User: The target is an ArsR family DNA-binding transcriptional regulator from Oceanotoga teriensis. Where does this 72-residue minibinder sit on it?

Target: MLIINKNILKKLKAISHEERLNILKTLIKEPTCVCELNKNSNYSQPNLSKHLKILKDADIIDYKKEGNKVIYFIIDKKIIEVLKILSI

Starting binder: MLEKLIKILEIFFEDDEDFKDVLDEFVEVLFDLAKKVDKKKKSEEETNLEMLKILAEAVEKVDEKLEKKLNS

In silico complex, binder last:
Amino acid sequence: MLIINKNILKKLKAISHEERLNILKTLIKEPTCVCELNKNSNYSQPNLSKHLKILKDADIIDYKKEGNKVIYFIIDKKIIEVLKILSI
Amino acid sequence: MLEKLIKILEIFFEDDEDFKDVLDEFVEVLFDLAKKVDKKKKSEEETNLEMLKILAEAVEKVDEKLEKKLNS
């Protein structure tokens, strides 16, 4: 009996957003500090922390501290594969 | 569009032994949802977002169908 894993739906909903796809577009190239993510945002209202929380809560990204910087990176290998299929 | 949608589902469900048993249901639902897509020219970014939203809706619809069969 197939039981649809709610984590799959949570991940799909997490990436189905313009701003979160833009974050992932940056992170797929290289781990990136939150300060650089803010500079790349074209949005007038900074909702970056909210979007990062949504992606982290779905286990798509994580972060580490390097000195005084918080650096985010993608941890979900299936999401990386999906982004490549979408040519992101 | 449909080919990419199925490929993405296969990635998410690659560890699910029962996925092949419901693939026809996914294809049917995805085909119906994809028909509703506005065929006007769209950017690659708009198309990607639309495909991901279609995938999320398809997972919800198939999950609902399977739950109803279990409870009937």

Advisor: It covers a largely hydrophobic helical surface that includes the target's I4, I8, L9, L12, V82, I85 and L86, bordered by charged residues. All structures and outcomes here are computed, with no experimental confirmation.

User: Does L2F+F12L+D18A leave the target bound more firmly than the starting design does?

Advisor: No, about as firmly in the prediction, so the start remains the running best. In helix 1, leucine 12 keeps the target's I8, L12 and V82 but loses K11 and I79, suggesting a smaller hydrophobe suffices. Binder A18 adds the target's L2, while binder F2 makes no lasting contact.

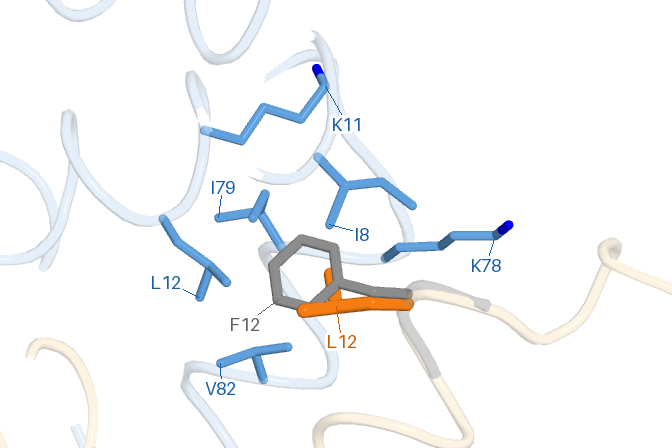
F12L beside target I8, K11, L12, K78, I79 and V82, with the old side chain gray, the new orange and target residues blue. Here and below, any dashes link polar atoms that lie close in one sampled model; only those that persist from model to model count as bonds in the text.

User: Does F13D+E45L+L66A damage the interface?

Advisor: Yes, binding likely suffers badly. Aspartate 13 abandons phenylalanine's packing against the target's I4 and I8, plausibly because charge suits that patch poorly. In helix 3, leucine 45 trades a salt bridge with target K25 for packing against E18 and L21.

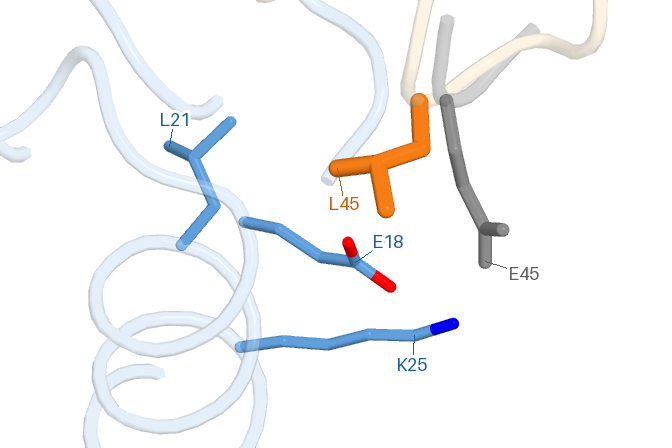
E45L with target E18, L21 and K25.

User: Is D18G+E44R+L55R enhancing, neutral or detrimental for affinity?

Advisor: Strongly detrimental in the prediction, and the binder docks differently. Binder position 55 loses the target's L12, and position 18 loses M1. Arginine may fit that hydrophobic surface badly, and glycine may loosen helix 2.

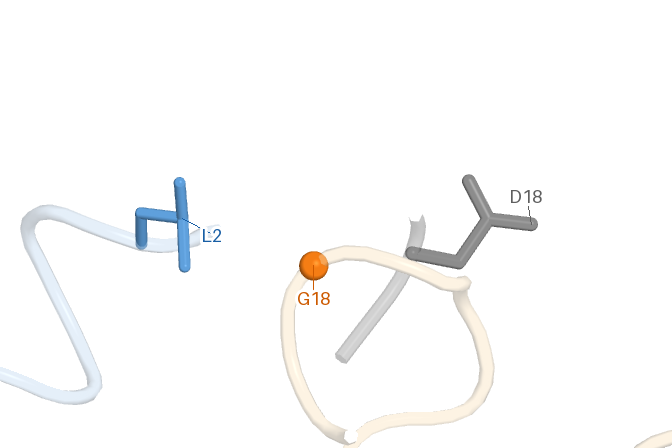
D18G near target L2, with the old binder laid onto the new pose.

User: Is the interaction likely to be reinforced by I8L+D15L+L70F?

Advisor: No, likely undermined. Binder L8 keeps the target's V82 and I85 but misses L86, and leucine at loop position 15 cannot maintain aspartate's salt bridge with target K78. Either loss could contribute.

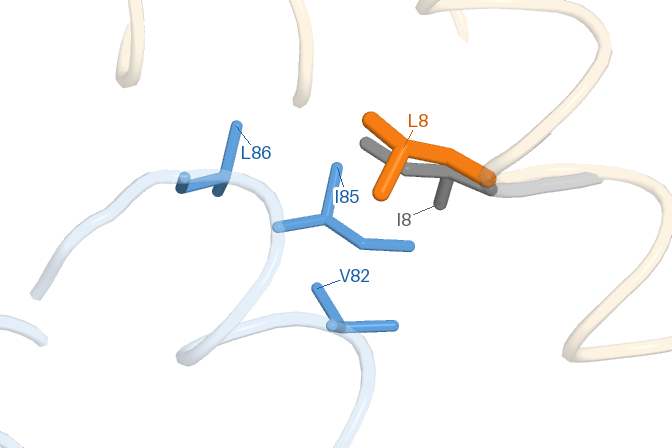
I8L with target V82, I85 and L86.

User: Does F13W+L55Y+E60A hold the target more firmly than the running best?

Advisor: No, far less firmly by prediction, and no reliable binding arrangement emerges. The original residues touch the target's I4, I8, L9, L12 and K13. Larger rings might crowd that surface, but the new contacts cannot be read.

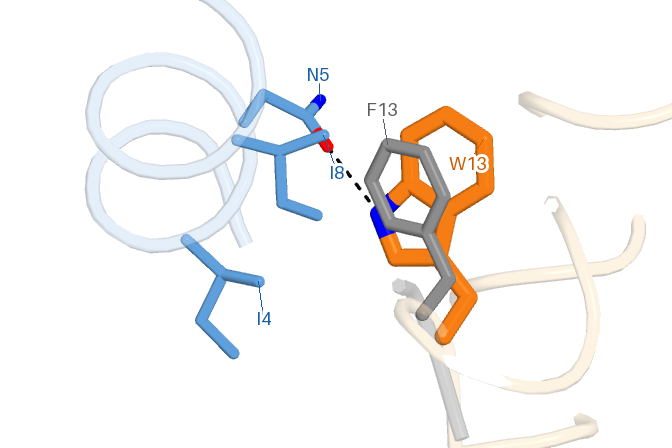
F13W with target I4, N5 and I8.

User: Does K4Y+F13L+L70D harm the interface?

Advisor: Yes, binding likely suffers. Binder Y4 leans more fully against the target's I85, but leucine 13 retains only target I8, losing I4. Binder L52 also loses its backbone hydrogen bond to target S16. Leucine may lack phenylalanine's reach here.

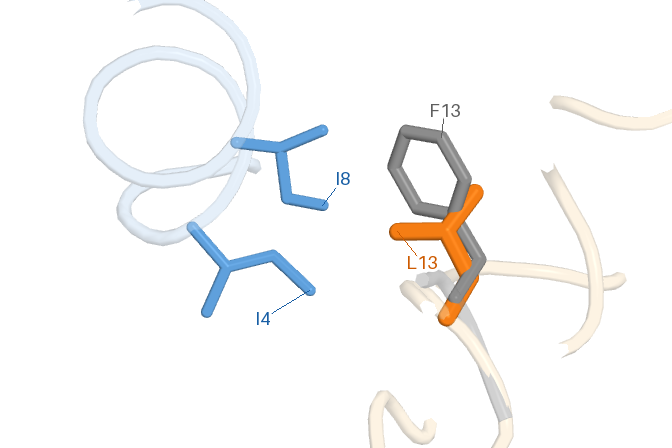
F13L with target I4 and I8.

User: How would you classify L52A+L55Y+A56W?

Advisor: As severely detrimental to predicted affinity, with no dependable placement of the binder. Its L52 normally nestles among the target's I15, S16, L21 and L86. Alanine probably leaves a cavity there, while the two new rings may crowd target L12.

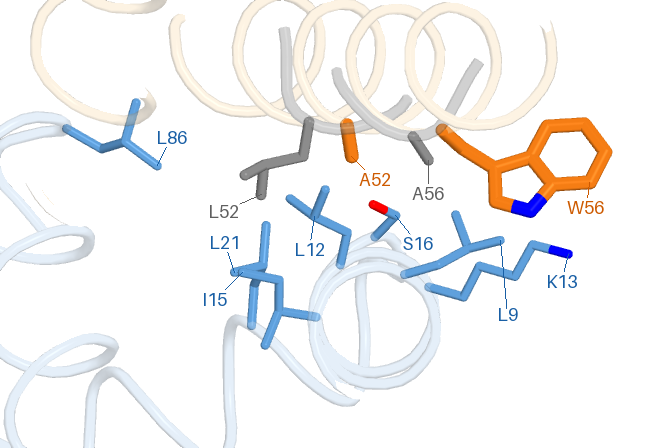
L52A+A56W laid onto the earlier design's pose, with target L9, L12, K13, I15, S16, L21 and L86.

User: Is M51F+E60A+L66F likely to strengthen the interaction?

Advisor: No, likely to weaken it. Binder A60 still touches the target's L9 but forfeits glutamate's salt bridge with K13, a possible cause. Both new phenylalanines only graze the target, offering little in return.

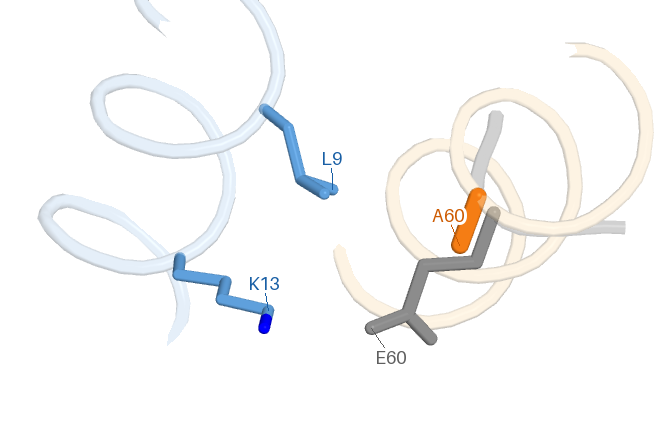
E60A with target L9 and K13.

User: Is the target bound more firmly with K4R+I11V+F12Y?

Advisor: No, less firmly in the prediction. Binder R4 gains a hydrogen bond to the backbone of target I85, but the shorter V11 loses that residue. Tyrosine 12 gains target K78 while losing L12 and I79, perhaps because its hydroxyl suits the hydrophobic pocket poorly.

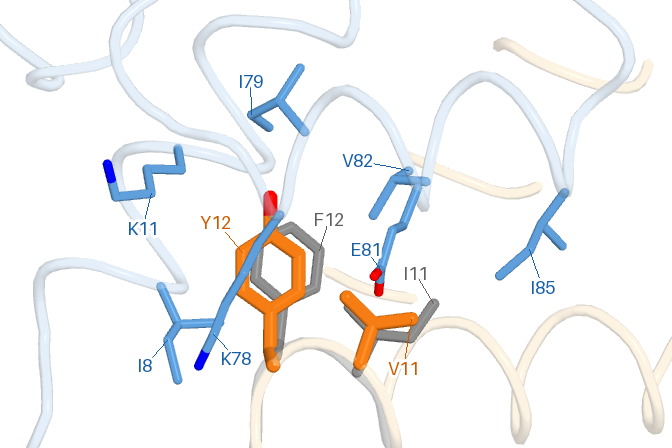
F12Y+I11V with target I8, K11, K78, I79, E81, V82 and I85.

User: Does F12W+E44Q+L70K damage the interface?

Advisor: Yes, binding likely suffers. Tryptophan 12 exchanges the target's K11 for K78, while binder I11 loses target V82 and binder L52 loses its backbone hydrogen bond. The bulkier ring may displace its neighbors; positions 44 and 70 have little or no contact.

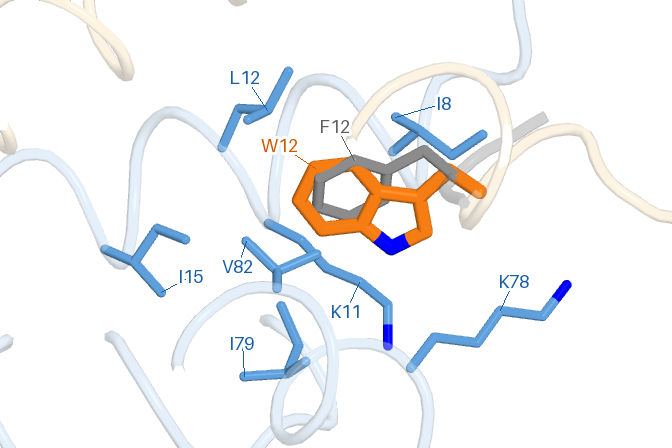
F12W with target I8, K11, L12, I15, K78, I79 and V82.

User: Is F26Y+L55A+D63S enhancing, neutral or detrimental?

Advisor: Enhancing, by prediction, and this variant becomes the running best. Binder positions 26 in helix 2 and 63 in helix 3 switch from packing against the target's I4 to hydrogen bonding with N5, whose amide suits their new hydroxyls. Binder A55 still reaches target L12. The bonds plausibly help, though no change is tested alone.

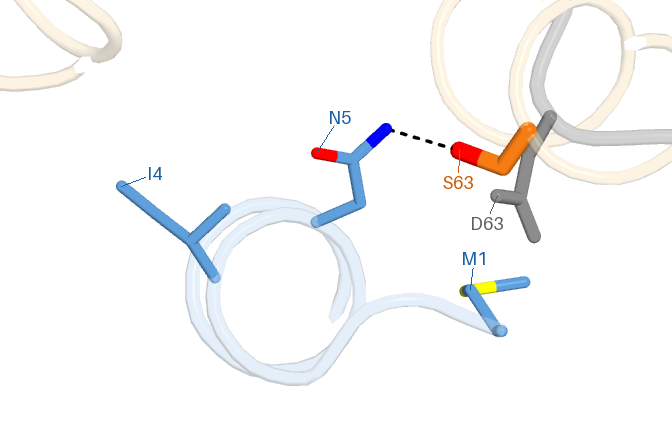
D63S with target M1, I4 and N5.

User: Is the interaction likely to be reinforced by F13Y+N48H+E67D?

Advisor: No, likely undermined severely. Yet tyrosine 13 adds the target's M1, I4 and a hydrogen bond to N5, histidine 48 preserves asparagine's bond to the target's L86 backbone, and aspartate 67 gains target L2. These contacts do not explain the decline.

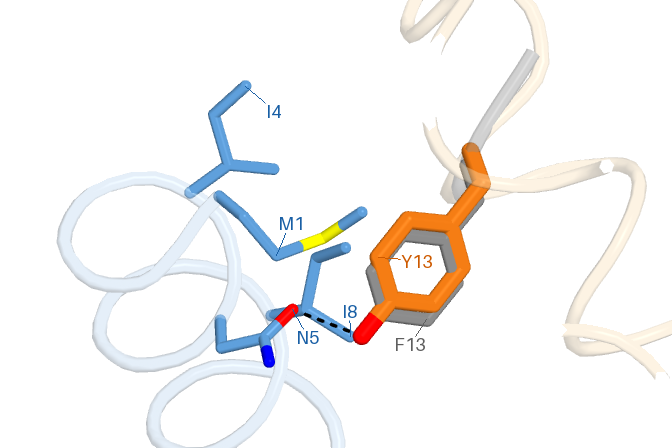
F13Y with target M1, I4, N5 and I8.

User: Does K4Y+F12E+K53S grip the target more firmly than the running best?

Advisor: No, much less firmly in the prediction. Glutamate 12 keeps only the target's I8 and V82, losing K11, L12, I79 and a backbone hydrogen bond with K78. Burying charge there is probably costly. Positions 4 and 53 keep their contacts.

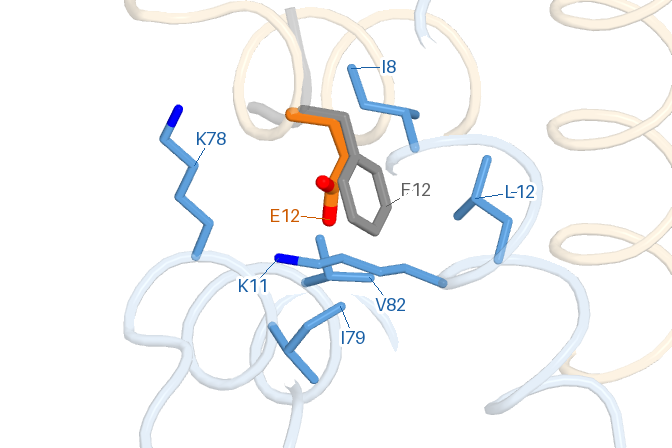
F12E with target I8, K11, L12, K78, I79 and V82.

User: Does F12L+T47E+M51I hurt the interface?

Advisor: No, binding likely holds, and the running best stands. Leucine 12 again loses the target's K11 and I79 but keeps I8, L12 and V82 without introducing charge. Binder I51 settles against target L86, which methionine only brushes, and position 47 stays clear.

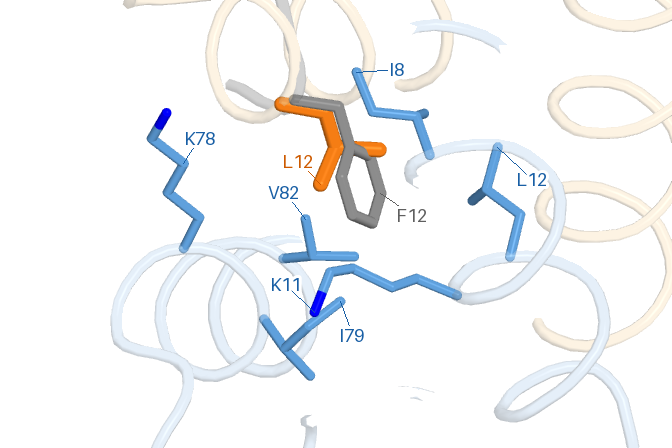
F12L with target I8, K11, L12, K78, I79 and V82.

User: How would you classify F12L+V22W+E45K?

Advisor: As enhancing predicted affinity, making this the running best. Binder position 45, lacking steady contact in the previous best, now forms a salt bridge with the target's E18 and a hydrogen bond to N22. Binder E14 also replaces D15 in pairing with target K78. Since F12L appears in two neutral variants and W22 makes no lasting contact, the lysine is the likeliest contributor, though it is not isolated.

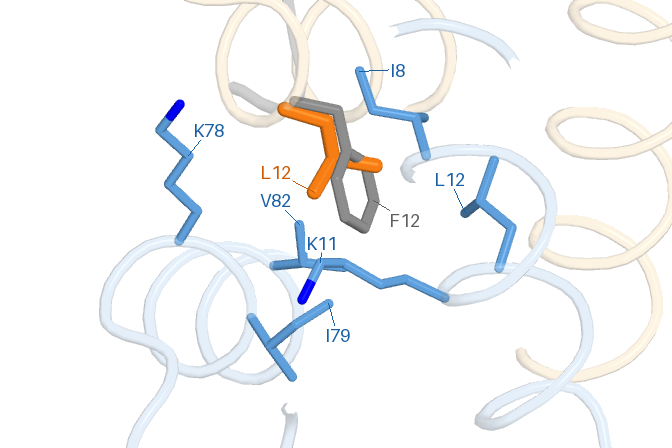
F12L with target I8, K11, L12, K78, I79 and V82.

User: Is E14D+E44M+A56S likely to reinforce the interaction?

Advisor: No, it is likely left about as is, and the changes are not kept. Aspartate 14 preserves the negative charge and the salt bridge to target K78. Serine 56 only skims the target's L12, where alanine packs, and position 44 remains peripheral.

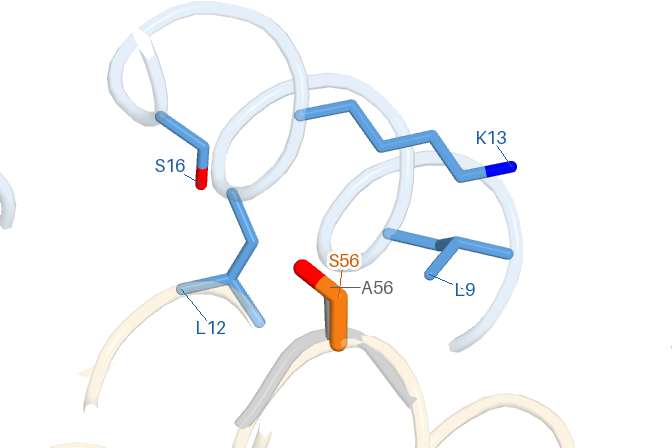
A56S with target L9, L12, K13 and S16.

User: Does V59R+E60K+E67F leave the target bound more firmly?

Advisor: No, far less firmly by prediction. Arginine 59 bonds to the target's N5 backbone but brings bulk and charge against L9. Lysine 60 still touches L9, though target K13 may repel it. Phenylalanine 67 loses glutamate's hydrogen bond to the target's M1 backbone.

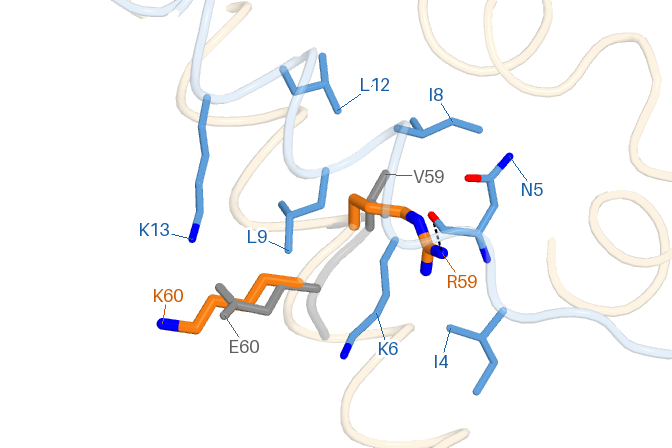
V59R+E60K with target I4, N5, K6, I8, L9, L12 and K13.

User: Which design is best overall?

Advisor: The one carrying F12L+V22W+F26Y+E45K+L55A+D63S. Its predicted binding is far better than the start's, and its interface is modelled with confidence.

Final binder: MLEKLIKILEILFEDDEDFKDWLDEYVEVLFDLAKKVDKKKKSEKETNLEMLKIAAEAVEKVSEKLEKKLNS

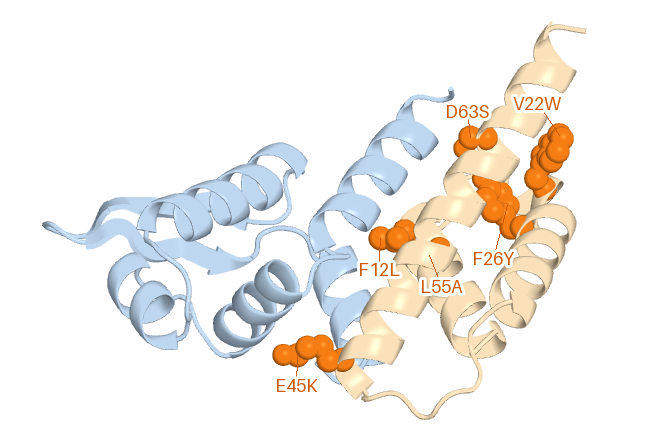
The final complex, with the target pale blue, the binder pale orange and side chains that differ from the start as orange spheres.

User: What does this target want from a binder?

Advisor: The predictions favor a hydrophobic center: binder I8 and I11 against the target's V82, leucine or phenylalanine at 12 between target I8, L12 and V82, F13 against target I8, and L49 and L52 by target S16 and L21. Small alanines at 55 and 56 suit the target's L12.

Around that center, they favor matched polar groups: hydroxyls at binder 26 and 63 for target N5, lysine at 45 for E18 and N22, an acid at 14 for K78, and N48 and E67 for the target's backbone at L86 and M1.

Because the changes come in groups, individual blame is uncertain. Still, the predictions discourage charge at binder 12, 13, 55 or 59, tyrosine or tryptophan at 12 or 13, bulky rings at 55 or 56, shrinking L52 and replacing E60.